Mutating an antibody against a RES domain-containing protein

The surface covered on this RES domain-containing protein is a helical stretch surrounded by loops, with aromatic, aliphatic and polar side chains close together. The binder is an antibody Fv. All structures here are modelled, so every effect on binding is a prediction rather than a measurement.

Target sequence: MKPGIVDRVLYSYRIGDPAGKHPIYDDEGARLFPGRWNTPRSPMLYTSEHYATALIEKLAHFNGVLPGNQHYIRLTIPPGVSYEEFPQTSHPGWDGIDDSISKTFGATWCLECRSCILIVPSIPGGRIERNFLINLRHPDAGKITHDMASPVPWDLRLFQI

Starting design: VH: QVQLVQSGAEVKKPGSSVKVSCKASGGTFSNSAISWVRQAPGQGLEWMGGIILEPDLTNYAQKFQGRVTITADESTSTAYMELSSLRSEDTAVYYCARQVKLGFYSVIDVWGKGTTVTVSS VL: QSVLTQPPSVSAAPGQKVTISCSGSSSNIGFAIVSWYQQLPGTAPKLLIYDNSRRNSGIPDRFSGSKSGTSATLGITGLQTGDEADYYCGTQDFSLRRWGVFGGGTKLTVL

The predicted pose of the binder on its target:
């Protein structure tokens, strides 16, 4: 797979608790609690292309319980950052409950350090929305900046039954 | 392949407590929850509660609220269910089950073999 | 009483097919995805079908699932004597805030 190069400013978003054990801009959570795309040996930063996608990802994680103290950060990804896109059609079954396909792909991508960003579909986003997985150990990661954390303004109608 | 290894059978007197353990072997609890489901003799499956490990979030069925405590030790990949104030109606097989995320939903994909708890005088 | 309703039993001869129904509500089957479990005598349940119609790894394609509205159906074709078991539907319920609600189970007899 030939990596692309970002040719305009891109943004991505991550939601977390700034009073938690680790900063929101930090891959330690994924090392301790691996997601669908990583192993403990291949930590990465999970972000979403759009703010609403980051909200949906967080809501899916909380199983109907209103999360406390959630904040978002916006990342700024400048031109020159390398990326690749997960080739869904050559990996059927990647989105099932067995995450071995996606986990192997993401771990290999991360450990080979071949690009800074892996673009993957968001399952809670209907595989229409995208997540940007960031290898913070890639040299291009030094070009990425992020804003200070701001509180998530929850709309309580999302939690009415 | 992940296997869930549960602690052995228990015989308890009414009014006492039981604590059942569930250890993940061949994997971790990452990106998943552990649910506890019981099955009384000749009866169906009854969800009691569960725990999500990041953040440490518990959810209990109303029927068991106040009597059940579910905890986990991430360093040993072990979950625990403690049921207090036992009654004869609590005689059942108690299963732990891994519950993995699928978008907004979750699915029980792996079950332990069960722990028989008998409550008798 | 179970939250989801299943027939208590079904039967058919080897080689034939059966369907097992599961009836719920808008707060469970109508909202969330359905799974099906097989429980062989004396064993723990085993996941057959998830996400309404997706087979778990290693499950033969003679097992199928579907969902319509607030109801779900498990289909089994080419019945074998080893298919004799209890079958449960399961899902989440957002009104009860339960991560698992199940049908009462259906005993399949292969005659």

Numbering runs sequentially along each chain. Binder residues are marked VH or VL, and unmarked residues belong to the target. Each step is compared with the working design, the best so far, which is initially the starting design.

Step 1. VH K101 in CDR-H3 rests against target H61, and framework residue VL Y50 against target I97. What does VH K101→I + VL Y50→M do?

Result: The pair is expected to hurt badly and is dropped. The variant has no reliable modelled pose, so neither its contacts nor the responsible mutation can be identified.

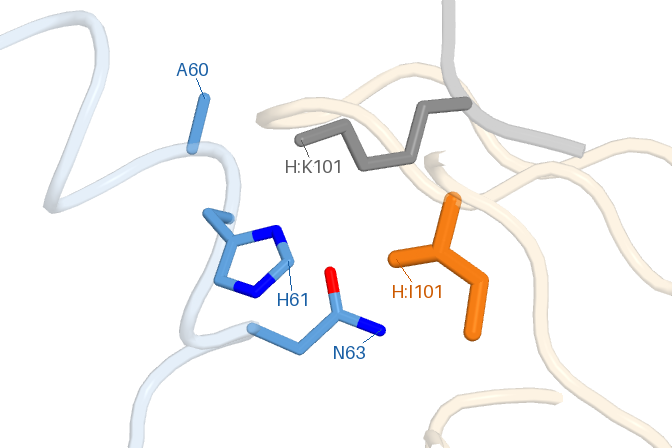
VH K101→I, laid onto the earlier design's pose near target A60, H61 and N63, with the old side chain gray, the new one orange and target residues blue. Here and below, any dashes link polar atoms that lie close in one sampled model; the text counts only contacts that most of the models share.

Step 2. VL Y50 lays its ring against target I97. How does VL Y50→A fare alone?

Result: It is inferior by the score, and tyrosine stays. Alanine still reaches I97, but VH V100 no longer does, and contacts shift around CDR-H2. With these neighbours, a methyl group probably covers the isoleucine less well than a ring.

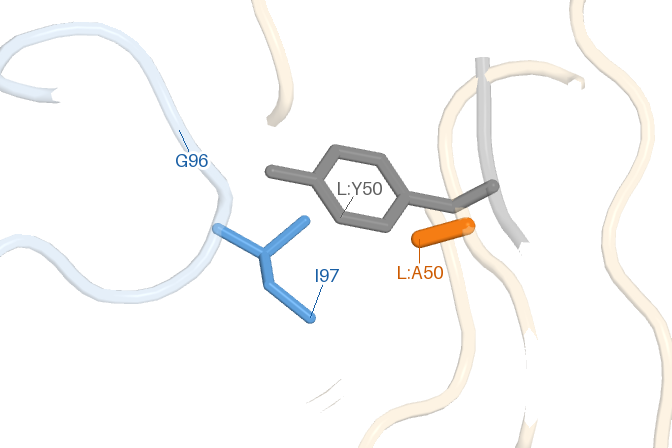
VL Y50→A beside target G96 and I97.

Step 3. VH S30 in CDR-H1 sits against target F33. What follows from VH S30→G?

Result: This is expected to help, and it enters the working design. Glycine only grazes F33 and P34, but VH S106 gains a hydrogen bond to N63, and VL W99 gains one to the N63 backbone. Removing the side chain may let the loop, and the antibody with it, settle more favorably.

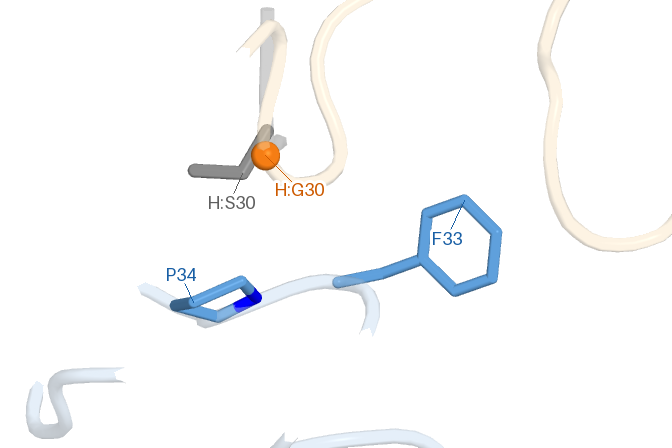
VH S30→G beside target F33 and P34.

Step 4. In CDR-H2, VH L53 and VH E54 both contact target F33, and the latter also makes a backbone hydrogen bond with H61. What is the effect of VH L53→P + VH E54→D?

Result: The variant is superior by the score, so both mutations are kept. Those contacts persist, while VL R54 loses its salt bridge to D95. The contacts do not explain the gain, though proline and the shorter acid might steady the loop.

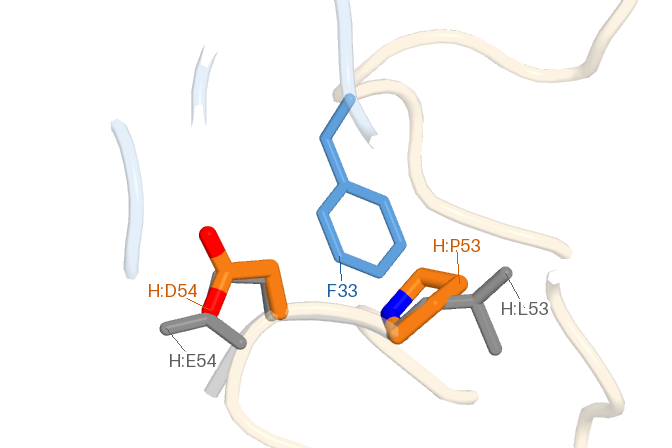
VH L53→P and VH E54→D beside target F33.

Step 5. VH G30 brushes target F33 and P34, VH P55 leans on F62, and VL R97 has no stable contact. How does VH G30→Y + VH P55→Y + VL R97→I compare?

Result: It is far inferior by the score and is set aside. The tyrosines meet F33 and P34, and F62, respectively, while the isoleucine skims G64 and V65. However, VH N31 loses its backbone hydrogen bond with P34, VH I52 leaves H61, and VH P53 leaves F33. The added bulk may displace these loops.

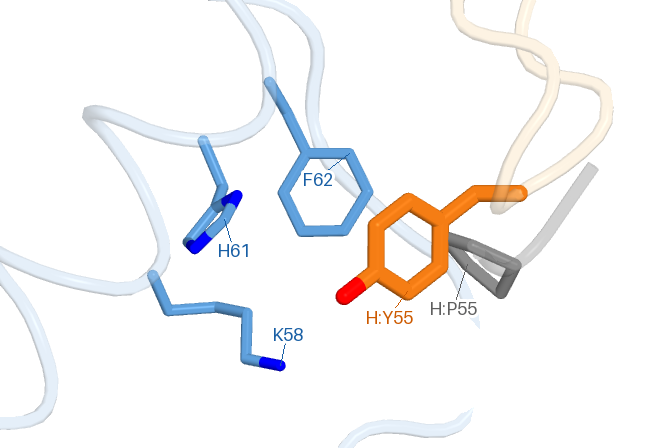
VH P55→Y near target K58, H61 and F62.

Step 6. VH L57 lies against target F62 and V65, and VL Y50 against I97. What happens with VH L57→G + VL Y50→H?

Result: These mutations are expected to hurt greatly, and neither is kept. Both reduce hydrophobic surface, a possible cause, but the pose is too uncertain to interpret.

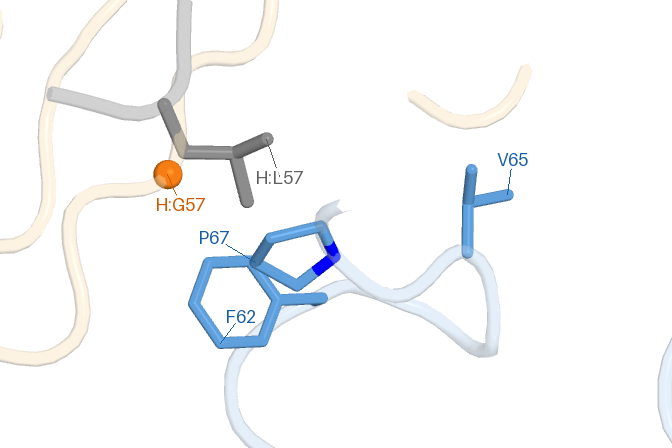
VH L57→G near target F62, V65 and P67.

Step 7. VH G30 grazes target F33 and P34, VH N31 hydrogen-bonds to P34 backbone to backbone, VH L57 covers F62 and V65, and VH K101 meets H61. What about VH G30→Y + VH N31→M + VH L57→E + VH K101→S?

Result: The set is much inferior by the score and is discarded. Tyrosine spreads over F33, P34 and G35, and glutamate contacts F62 and P67, but methionine and serine touch the target only lightly. The backbone hydrogen bonds from VH N31 to P34 and VH D54 to H61 disappear. Their loss may matter, although no single mutation can be blamed.

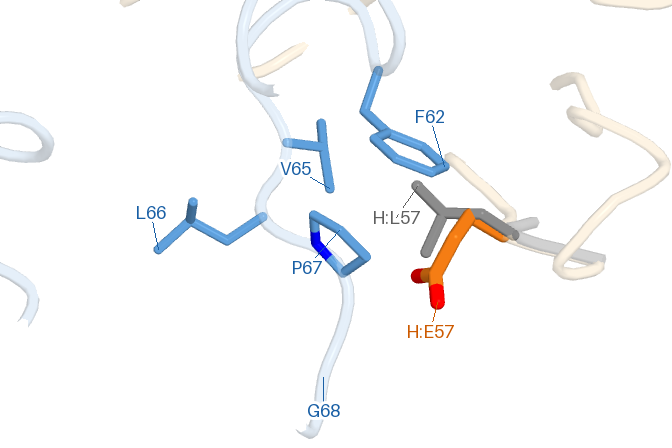
VH L57→E near target F62, V65, L66, P67 and G68.

Step 8. VH G30 makes only slight contact with target F33 and P34. What does VH G30→I do by itself?

Result: It is expected to hurt severely, so glycine remains. Isoleucine presses against F33, but the same contacts of VH N31, VH I52 and VH P53 vanish as in step 5. This isolated change suggests that a side chain here gains local contact at the expense of its neighbours' fit.

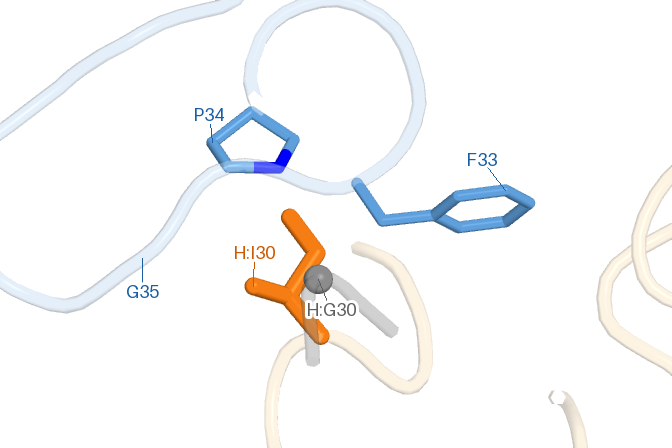
VH G30→I beside target F33, P34 and G35.

Step 9. VH G30 skims target F33 and P34, VH D54 engages F33 and H61, and VH L57 touches F62 and V65. Where does VH G30→S + VH D54→S + VH L57→K lead?

Result: By the score it is far inferior, and the working design stands. VH S30 has no lasting contact, VH S54 merely brushes F62, and VH K57 keeps only V65. The hydrogen bonds to P34 and H61 are gone, suggesting a weaker hold by CDR-H1 and CDR-H2. The VL R54 salt bridge to D95 returns, as in steps 5, 7 and 8, without rescuing the variant.

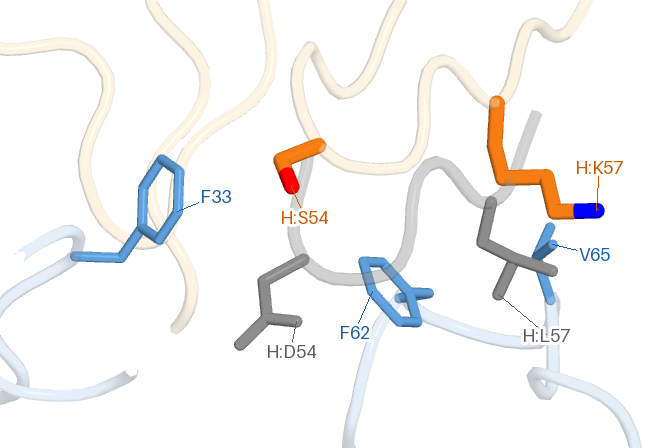
VH L57→K and VH D54→S near target F33, F62 and V65.

Step 10. VL N56 lightly touches target I97, and VL Q92 lightly touches N63. How does VL N56→R + VL Q92→G fare?

Result: The pair is expected to hurt and is not adopted. Arginine lies against I97, while glycine loses contact. Several heavy-chain contacts appear, but VH D54 gives up its backbone hydrogen bond with H61, which may outweigh them.

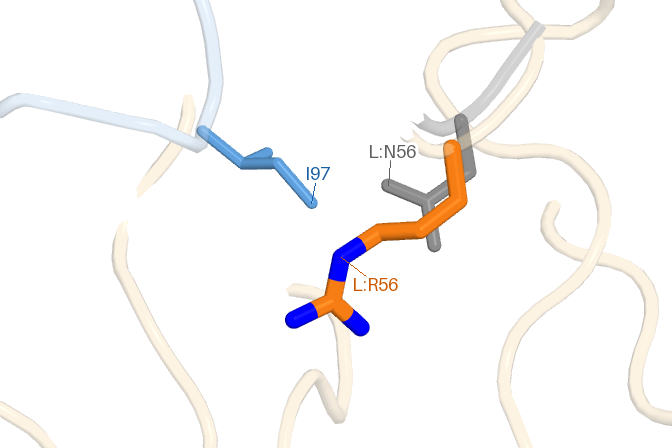
VL N56→R beside target I97.

Step 11. VH I52 nestles against target H61 and F62, while VL F94 just reaches I161. What comes of VH I52→S + VL F94→Y?

Result: This variant is far inferior by the score and is left behind. Serine keeps F62 but loses H61, and tyrosine grazes I161 as phenylalanine did. Lost hydrophobic cover on H61 is the likelier cause, though it is not tested alone.

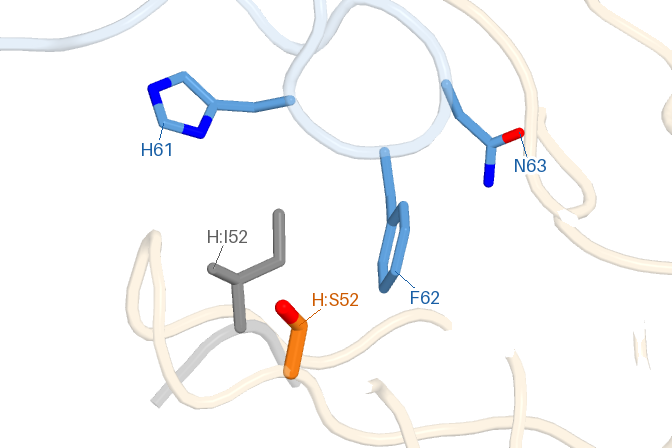
VH I52→S near target H61, F62 and N63.

Step 12. VH A33 brushes target N63, VH P55 meets F62, VH F104 rests on I56 and A60, and VL F31 has no consistent contact. What is the effect of VH A33→S + VH P55→A + VH F104→L + VL F31→L?

Result: Together they are expected to help, and all four join the working design. VH S33 makes no stable contact, VH A55 keeps F62, VH L104 meets P124, and VL L31 skims I161. VH D54 trades its backbone hydrogen bond with H61 for another hydrogen bond to that residue, while VH P53 leaves F33. Smaller hydrophobic side chains may fit more easily, but the credit cannot be divided.

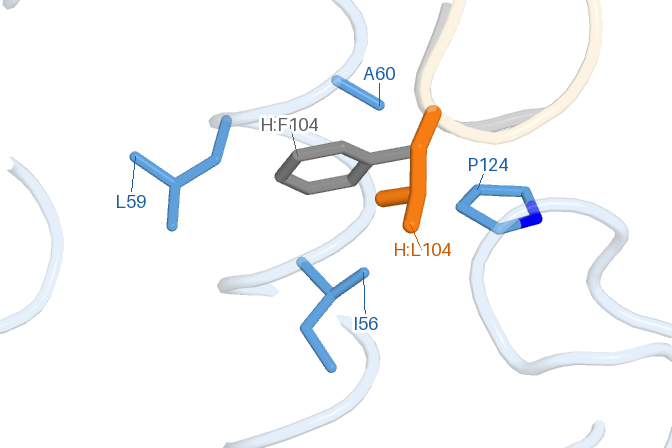
VH F104→L near target I56, L59, A60 and P124.

Step 13. VH L57 contacts target F62 and V65, whereas VL A32 and VL I33 have no regular target partner. How does VH L57→A + VL A32→G + VL I33→A compare?

Result: It is superior by the score and becomes the working design. VH A57 retains F62 without V65, the light-chain pair still makes no stable contact, and VH N31 now lies against P34. Leucine's full bulk seems dispensable here, though the gain could equally come from reshaping CDR-L1.

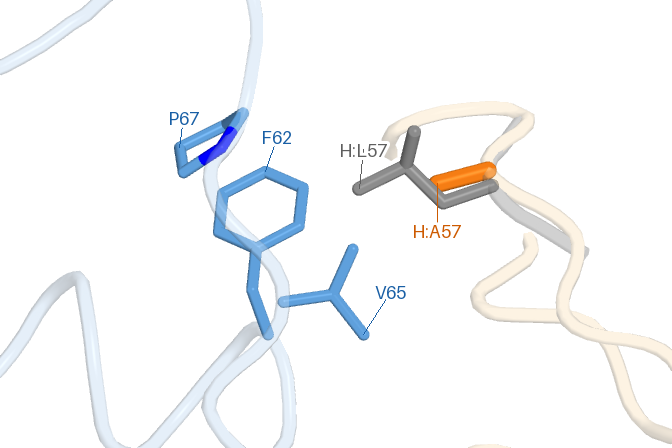
VH L57→A near target F62, V65 and P67.

Step 14. VH I52 covers target H61 and F62, VL Y50 covers I97, and VL W99 sits against N63. What does VH I52→R + VL Y50→R + VL W99→P do?

Result: The combination is expected to hurt greatly and is dropped. No dependable pose emerges. Putting charges at two hydrophobic contacts while removing a large ring is a plausible but unconfirmed explanation.

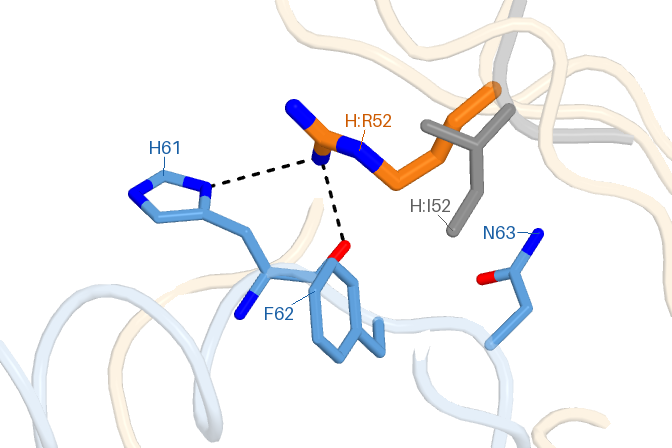
VH I52→R near target H61, F62 and N63.

Step 15. VH V100 and VL Y50 both touch target I97, while VL R54 pairs with D95 but lies near the like-charged R127. What follows from VH V100→A + VL Y50→A + VL R54→M?

Result: The variant is about level by the score, so the working design is unchanged. VH A100 and VH V107 lose I97, but VL A50 keeps it, VL L47 reaches it, and VL M54 covers G96 and I97. VH P53 and VH D56 gain polar contacts with K21. These additions, and relief of the repulsion from R127, may offset the cost seen for VL Y50→A in step 2.

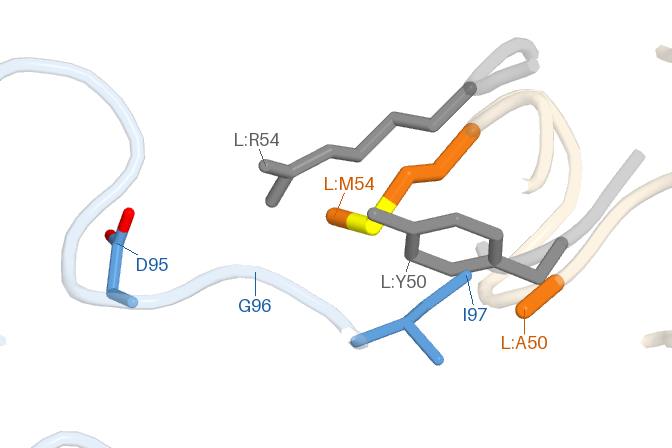
VL R54→M and VL Y50→A near target D95, G96 and I97.

Step 16. VH G30 grazes target F33 and P34, while VH N31 lies against both and hydrogen-bonds to the P34 backbone. What happens with VH G30→S + VH N31→K?

Result: This pair is expected to hurt badly, and neither mutation is kept. Serine touches as lightly as glycine, and lysine preserves the backbone bond but shifts its side-chain contacts to G35 and H61. VH S106 loses the hydrogen bond to N63 that arrived with glycine in step 3. That fits a preference for glycine, though lysine may share the blame.

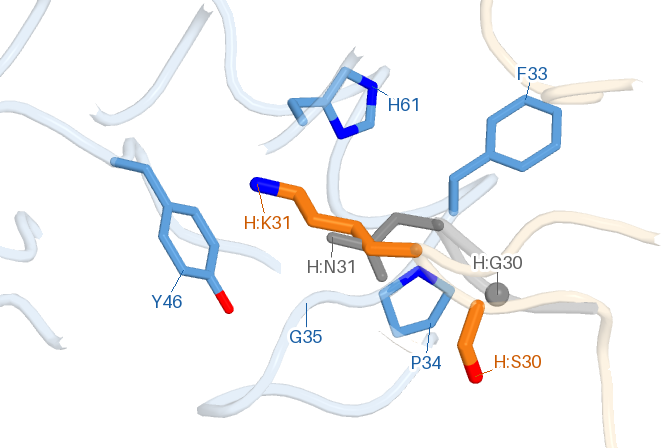
VH N31→K and VH G30→S near target F33, P34, G35, Y46 and H61.

The best design overall is the one from step 13, with a confidently modelled interface and predicted binding far superior to the start. It carries VH S30→G + A33→S + L53→P + E54→D + P55→A + L57→A + F104→L, together with VL F31→L + A32→G + I33→A.

Final design: VH: QVQLVQSGAEVKKPGSSVKVSCKASGGTFGNSSISWVRQAPGQGLEWMGGIIPDADATNYAQKFQGRVTITADESTSTAYMELSSLRSEDTAVYYCARQVKLGLYSVIDVWGKGTTVTVSS VL: QSVLTQPPSVSAAPGQKVTISCSGSSSNIGLGAVSWYQQLPGTAPKLLIYDNSRRNSGIPDRFSGSKSGTSATLGITGLQTGDEADYYCGTQDFSLRRWGVFGGGTKLTVL

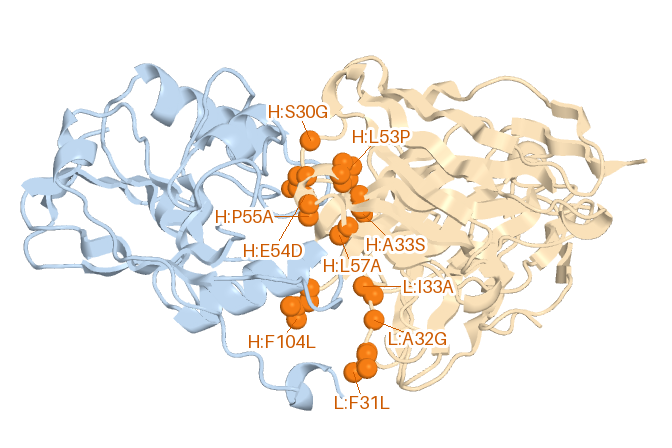
The whole final complex, with the target pale blue, the binder pale orange and side chains that differ from the start as orange spheres.

For this target, the predictions favor a close fit at F33 and P34, with glycine at VH 30 and VH N31 bonding backbone to backbone. Around H61 and F62, they favor hydrophobic VH I52, hydrogen bonds from VH D54 and VH K101, and small nonpolar residues at VH 55 and VH 57. N63 takes a hydrogen bond from VH S106 and cover from VL W99, while VH L104 meets I56 and P124. I97 prefers hydrophobic surroundings, supplied by VL Y50, VH V100, VH L102 and VH V107, although another arrangement does about as well. The salt bridge to D95 appears optional.

The predictions argue most clearly against a side chain at VH 30 and against trimming VL Y50 without compensation. Less certainly, since the evidence comes from combined mutations, they disfavor polar or charged replacements at VH 52, charges at VH 57, and replacing VH N31 or VH K101.